The starting design, a 63-residue minibinder, had no reliably predicted position on its target, a DUF4325 domain-containing protein from the PVC group. All structures and binding outcomes described here were computed, and none was measured in an assay.

Target sequence: MNVELRLAQEFGAHLADGEAAARFRLTRIEPYVAISPRITLDFTGVRSANSSFMNALVAGLVEQHGEAALARFVFKGCNPMVRVLVEAAIDLGLQKIEGRIDA

Starting binder sequence: MEFRYPRGGISPDFIDTLREAVREAKRNPFTEDEEEAFAAGLRLLRRFGLEEELEEIEEFIRQ

The two are predicted to dock like this:
Amino acid sequence: MNVELRLAQEFGAHLADGEAAARFRLTRIEPYVAISPRITLDFTGVRSANSSFMNALVAGLVEQHGEAALARFVFKGCNPMVRVLVEAAIDLGLQKIEGRIDA
Amino acid sequence: MEFRYPRGGISPDFIDTLREAVREAKRNPFTEDEEEAFAAGLRLLRRFGLEEELEEIEEFIRQ
């Protein structure tokens, strides 16, 4: 069963609240990671985001599930700067796994 | 299992996105969010060893 989550419907056009992103990750995404072959995060309608939100959401997924989890996630509908933030959050999560020092 | 990001996660359109951001920033100053995103993009280029592309972007900034 594939899961699709529409972030603009959940948070509106501006993804800024990192605490809300972390709760969303823990309640709406994490329960499905083990049982879903594909989880889509759809950013259609999102006009802006900041690193607080994206790190809590995306870096958290990488930290929790490791590099292998990236194969299960599809990021779609990103405008250019949102895409940069998603990719940066993935890199941050990978750095934290590599570094281990701040965990 | 397939590796996603060290080599297979970055594409030429990502670098084109960064170039367009620099070009726009010269006409309109970066917002705080754009500054942060841009800095993260440069870090990705350095991490993936895309040094020629990084040099091009840095040169665009200095112009």

Each variant carried mutations in the binder and was compared with the parent, the best design up to that point.

The model estimated that R47K, in helix 2, left binding about the same. Lysine preserved the positive charge of arginine, and neither version settled into a dependable pose. The starting design remained the parent.

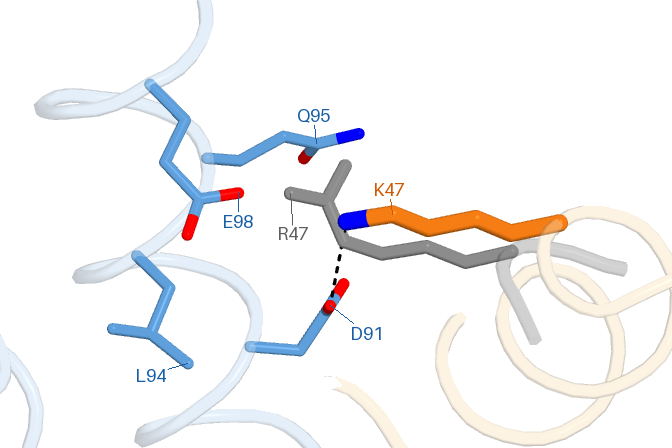
R47K near target Asp91, Leu94, Gln95 and Glu98, with the old side chain gray, the new one orange and target residues blue. The close-ups each come from a single predicted structure, whose polar contacts are dashed; only those that persist from model to model count as bonds in the text.

S11D/F14H lowered predicted binding and was dropped. It added a negative charge in the loop before helix 1 and put a smaller, more polar ring on that helix. With the placement uncertain, no contact could explain the decline.

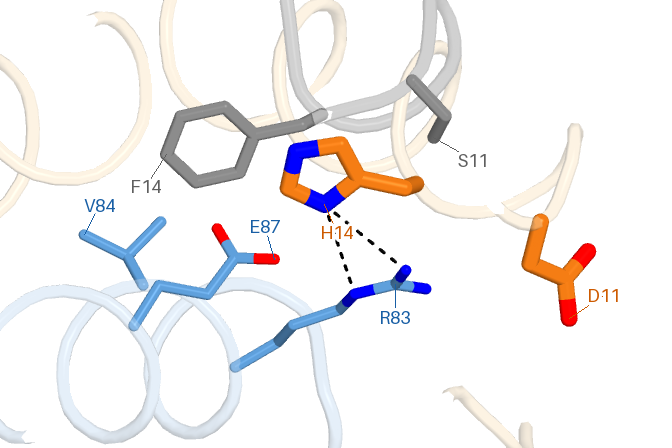
S11D/F14H with target Arg83, Val84 and Glu87.

The A37E variant was compared with the parent, and its modelled binding was judged worse. A small nonpolar side chain in helix 2 became a longer acidic one, but the pose stayed unresolved. Ala37 was retained.

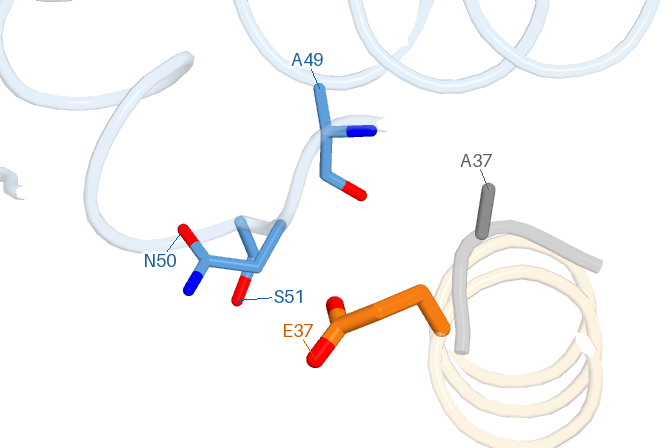
A37E with target Ala49, Asn50 and Ser51, the old binder overlaid on the new pose.

Predicted affinity for F3L/D33N went down. The pair removed an aromatic ring from the N-terminal loop and a charge from helix 2. Their effects could not be separated, no dependable pose emerged, and both were discarded.

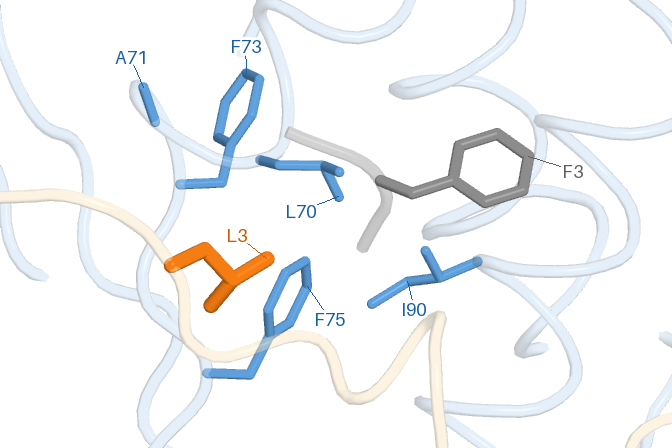
F3L with target Leu70, Ala71, Phe73, Phe75 and Ile90, the old binder overlaid on the new pose.

The computed affinity of F14L/R47F decreased. Helix 1 lost an aromatic ring, while helix 2 gained one in place of a positive charge. The binder still lacked a defined position, and the parent was unchanged.

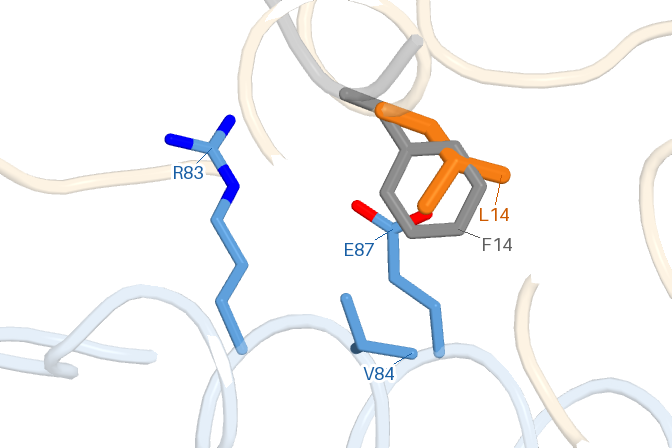
F14L with target Arg83, Val84 and Glu87.

The Y5F complex was predicted to bind about as tightly as the parent. Removing the hydroxyl from this N-terminal loop residue left the pose undetermined, so the result said little about its role. Tyr5 stayed.

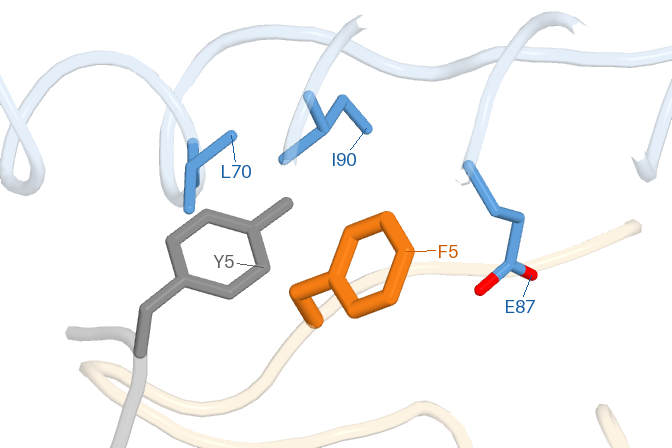
Y5F with target Leu70, Glu87 and Ile90, the old binder overlaid on the new pose.

The model estimated that R43E/L44Q diminished binding. These neighboring helix 2 mutations reversed a charge and made a hydrophobic side chain polar. No trustworthy contacts were available to interpret the loss, and neither mutation was kept.

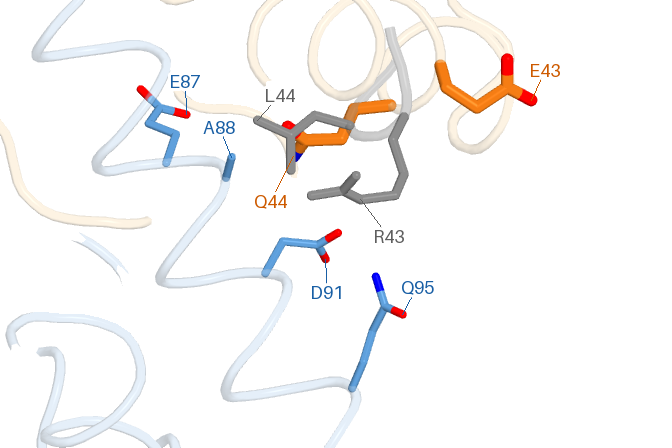
R43E/L44Q with target Glu87, Ala88, Asp91 and Gln95.

L18F raised predicted binding far above that of the parent. The binder now adopted a defined pose, with Phe18 of helix 1 resting against Val84 on a target helix. The larger ring may have reached a hydrophobic patch that leucine covered poorly, helping to fix the binder's orientation. This variant became the parent.

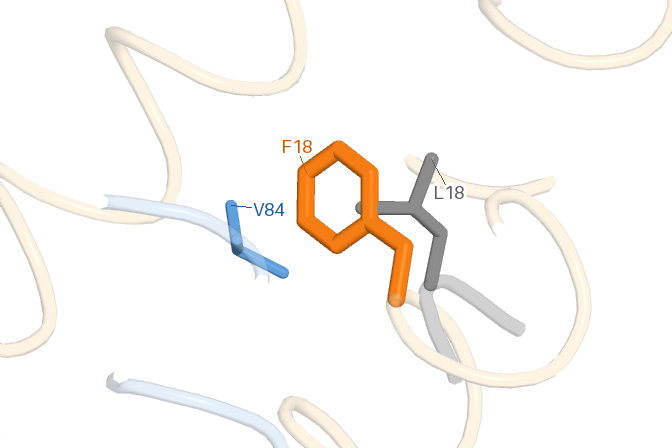
L18F with target Val84.

Against this parent, the modelled binding of F14Y was judged equivalent. Phe14 of helix 1 had lain against target Val84 and Glu87. Tyrosine kept those contacts and hydrogen-bonded to the Val84 backbone, while binder Ala21 gained contact with target Met81. The added bond brought no clear benefit, perhaps because it only repaid the cost of taking the hydroxyl out of water. Phe14 was retained.

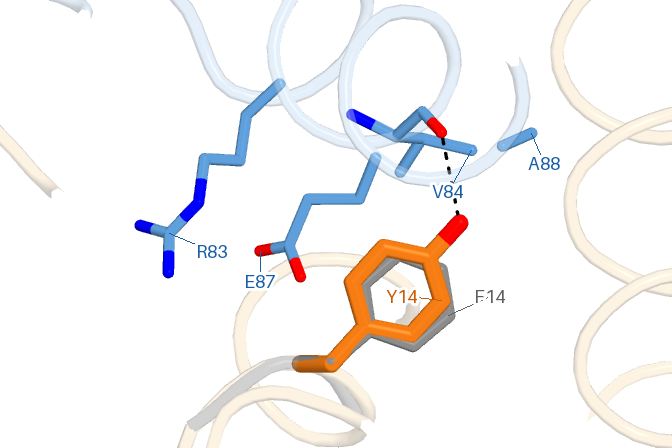
F14Y with target Arg83, Val84, Glu87 and Ala88.

Predicted affinity for T17V/E24R, both in helix 1, went up. Val17 contacted target Pro80 and Arg83, as threonine had, but offered a methyl group in place of a hydroxyl. Arg24 reached target Pro80, whereas Glu24 had made no consistent contact. Either change could have improved the nonpolar cover around that proline, and both passed into the new parent.

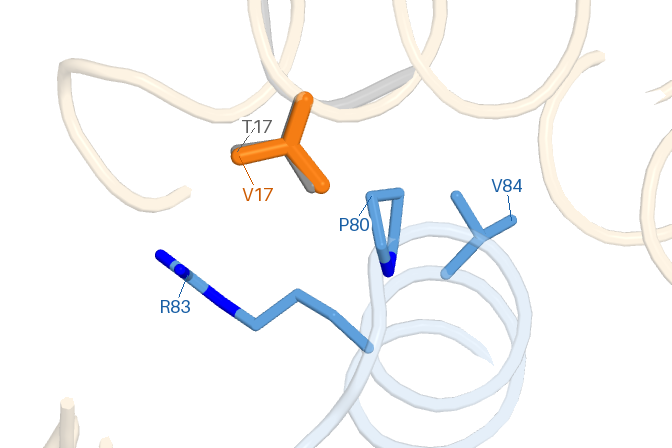
T17V with target Pro80, Arg83 and Val84.

The computed affinity of E2D was essentially maintained. Both acidic side chains in the N-terminal loop lay against Val74 and Lys76 of a target strand, suggesting that the shorter one served equally well. Glu2 stayed.

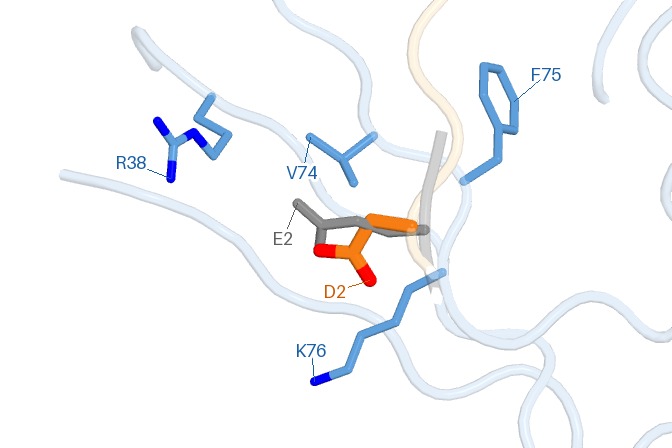
E2D with target Arg38, Val74, Phe75 and Lys76.

The F14L complex was predicted to bind far less tightly than the parent. Leucine only grazed target Val84 and Glu87, against which phenylalanine had packed. Elsewhere, binder Tyr5 lost its hydrogen bond and packing with target Glu67, and binder Glu36 gained contact with target Ser51. Since tyrosine had been tolerated at position 14, the site appeared to need a large aromatic ring. The mutation was rejected.

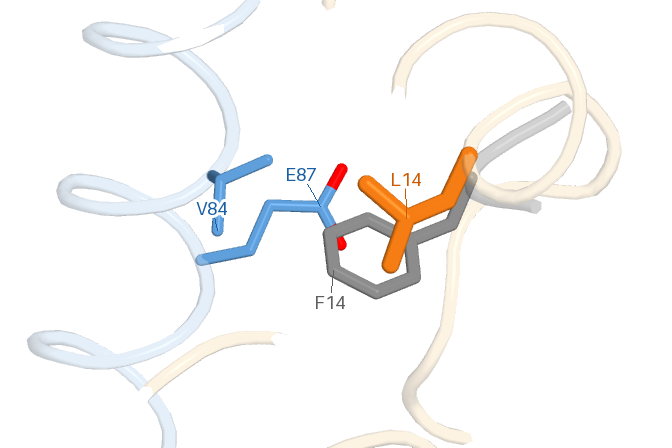
F14L with target Val84 and Glu87.

The model estimated that A40L/R43Q, in helix 2, made little difference to binding. Ala40 had brushed target Ala88, and leucine extended to target Ser51 and Leu85 without fitting closely against any of them. Neither residue at position 43 engaged the target consistently. Binder Glu36 again met target Ser51 and binder Tyr5 again parted from target Glu67, so those shifts alone probably did not explain the F14L penalty. The parent was kept.

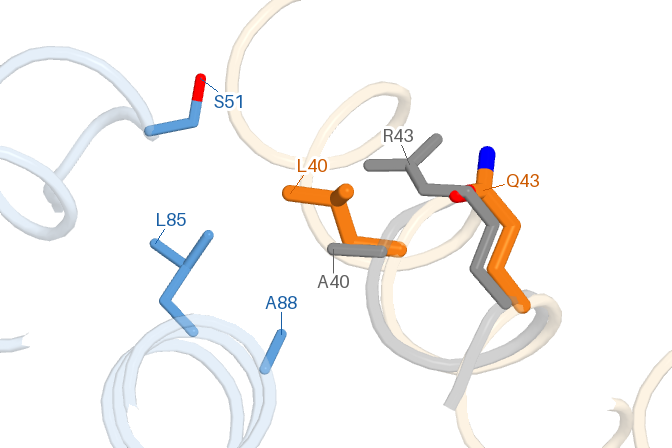
A40L/R43Q with target Ser51, Leu85 and Ala88.

A40L/F48Y left predicted binding flat and was not adopted. Leu40 made the same glancing contacts. At position 48 in helix 2, tyrosine hydrogen-bonded to target Asp91, which phenylalanine had only skimmed. Binder Glu36 contacted target Ser51, and binder Asp13 came close to the similarly charged target Glu87, a repulsion that may have offset any gain.

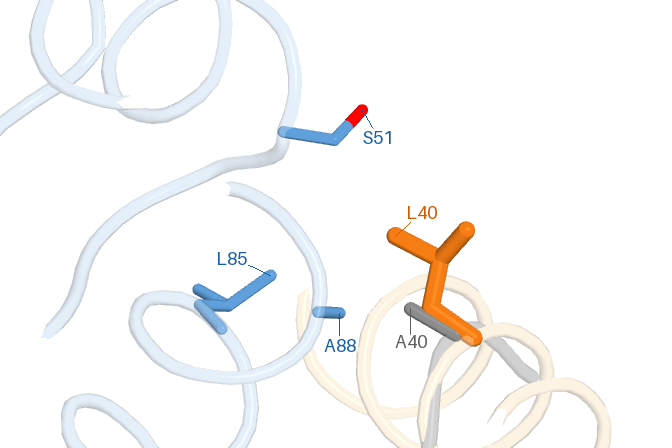
A40L with target Ser51, Leu85 and Ala88.

The modelled binding of M1N/R7P was judged better than that of the parent. In the N-terminal loop, Asn1 preserved the main-chain hydrogen bond that Met1 had made with target Gly77, and neither Arg7 nor Pro7 held a lasting target contact. The contacts therefore did not explain the gain. Proline may have stiffened the loop in a useful shape, but it was not tested alone. Both mutations were carried forward.

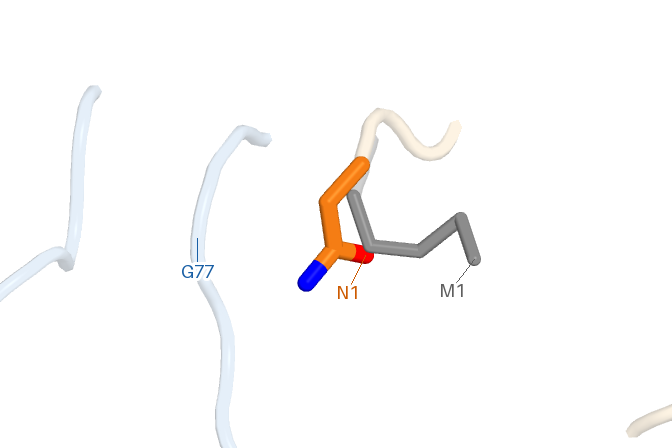
M1N with target Gly77.

Predicted affinity for I10P stayed about the same. Both versions of this loop residue made only marginal contact with target Glu87. Binder Tyr5 gained contact with target Glu87 but lost its packing on Leu70 and hydrogen bond to Glu67, and binder Phe3 left target Ile90. The loop seemed to rearrange without net benefit, and Ile10 was retained.

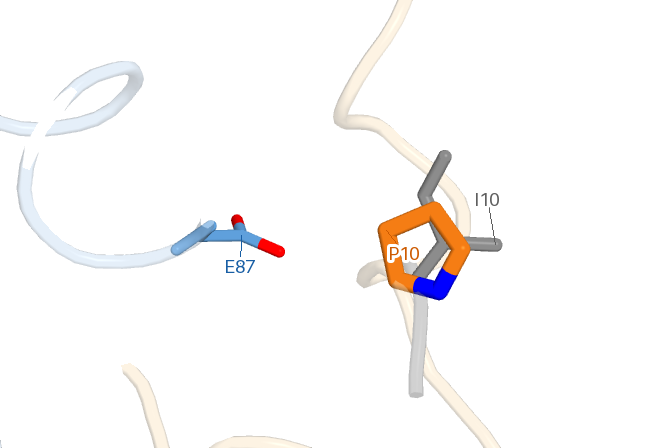
I10P with target Glu87.

The computed affinity of I10P/R24E was maintained. Pro10 again only grazed target Glu87, with the same loop rearrangement, and binder Arg47 gained a salt bridge to target Glu98. Glu24 lay against target Pro80 as arginine had, suggesting that a positive charge was not essential there. This hinted that Val17 contributed to the earlier gain from T17V/E24R, although it was never isolated. The parent was unchanged.

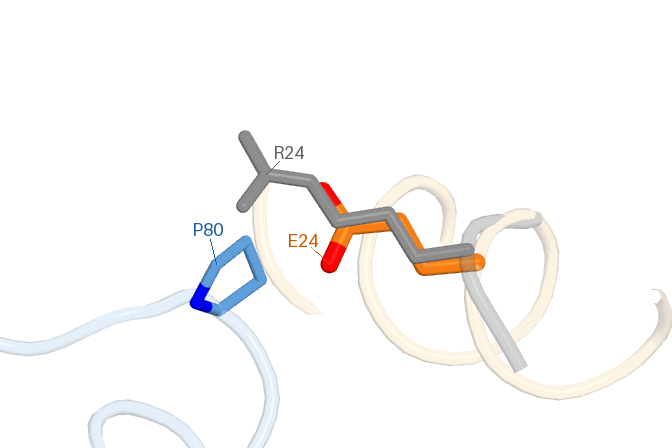
R24E with target Pro80.

The best design overall combined M1N/R7P/T17V/L18F/E24R. It had a confidently modelled interface and was predicted to bind far better than the starting design.

Final binder sequence: NEFRYPPGGISPDFIDVFREAVRRAKRNPFTEDEEEAFAAGLRLLRRFGLEEELEEIEEFIRQ

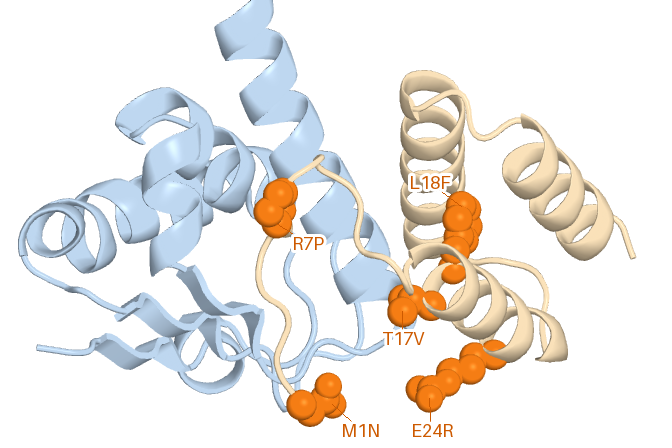
The final complex, with the target pale blue, the binder pale orange and the side chains that differ from the start as orange spheres.

The predictions favored, above all, large aromatic side chains at binder positions 14 and 18, covering target Val84. Phenylalanine suited both, and tyrosine was tolerated at 14. Nearby, binder Val17, Glu20, Ala21 and Arg24 surrounded target Pro80, where packing appeared to matter more than the charge at 24. Binder Ser11 hydrogen-bonded to target Arg83 and Glu87, and binder Asp13 formed a salt bridge with that arginine.

The flanking contacts were less directly tested. The binder's N-terminal loop ran along the target, with main-chain hydrogen bonds from Asn1 to target Gly77 and from Phe3 to target Phe75. The Phe3 ring lay among target Phe75, Arg83, Val86, Glu87 and Ile90, and binder Tyr5 covered target Leu70, Ile90 and Leu94 while hydrogen-bonding to Glu67. Helix 2 placed a small Ala37 against target Met81 and Leu85, a hydrophobic Leu44 against target Glu87 and Asp91, and a basic Arg47 in a salt bridge with Asp91.

The clearest substitution to avoid was leucine at position 14, and the predictions also strongly preferred phenylalanine to leucine at 18. Glutamate at 37 and the paired changes that included F3L or L44Q were disfavored too, though only in designs without a reliable pose. Extra bulk at 40 and added hydroxyls at 14 or 48 brought no predicted gain in the variants tried, leaving close aromatic packing on target Val84 as the best-supported requirement.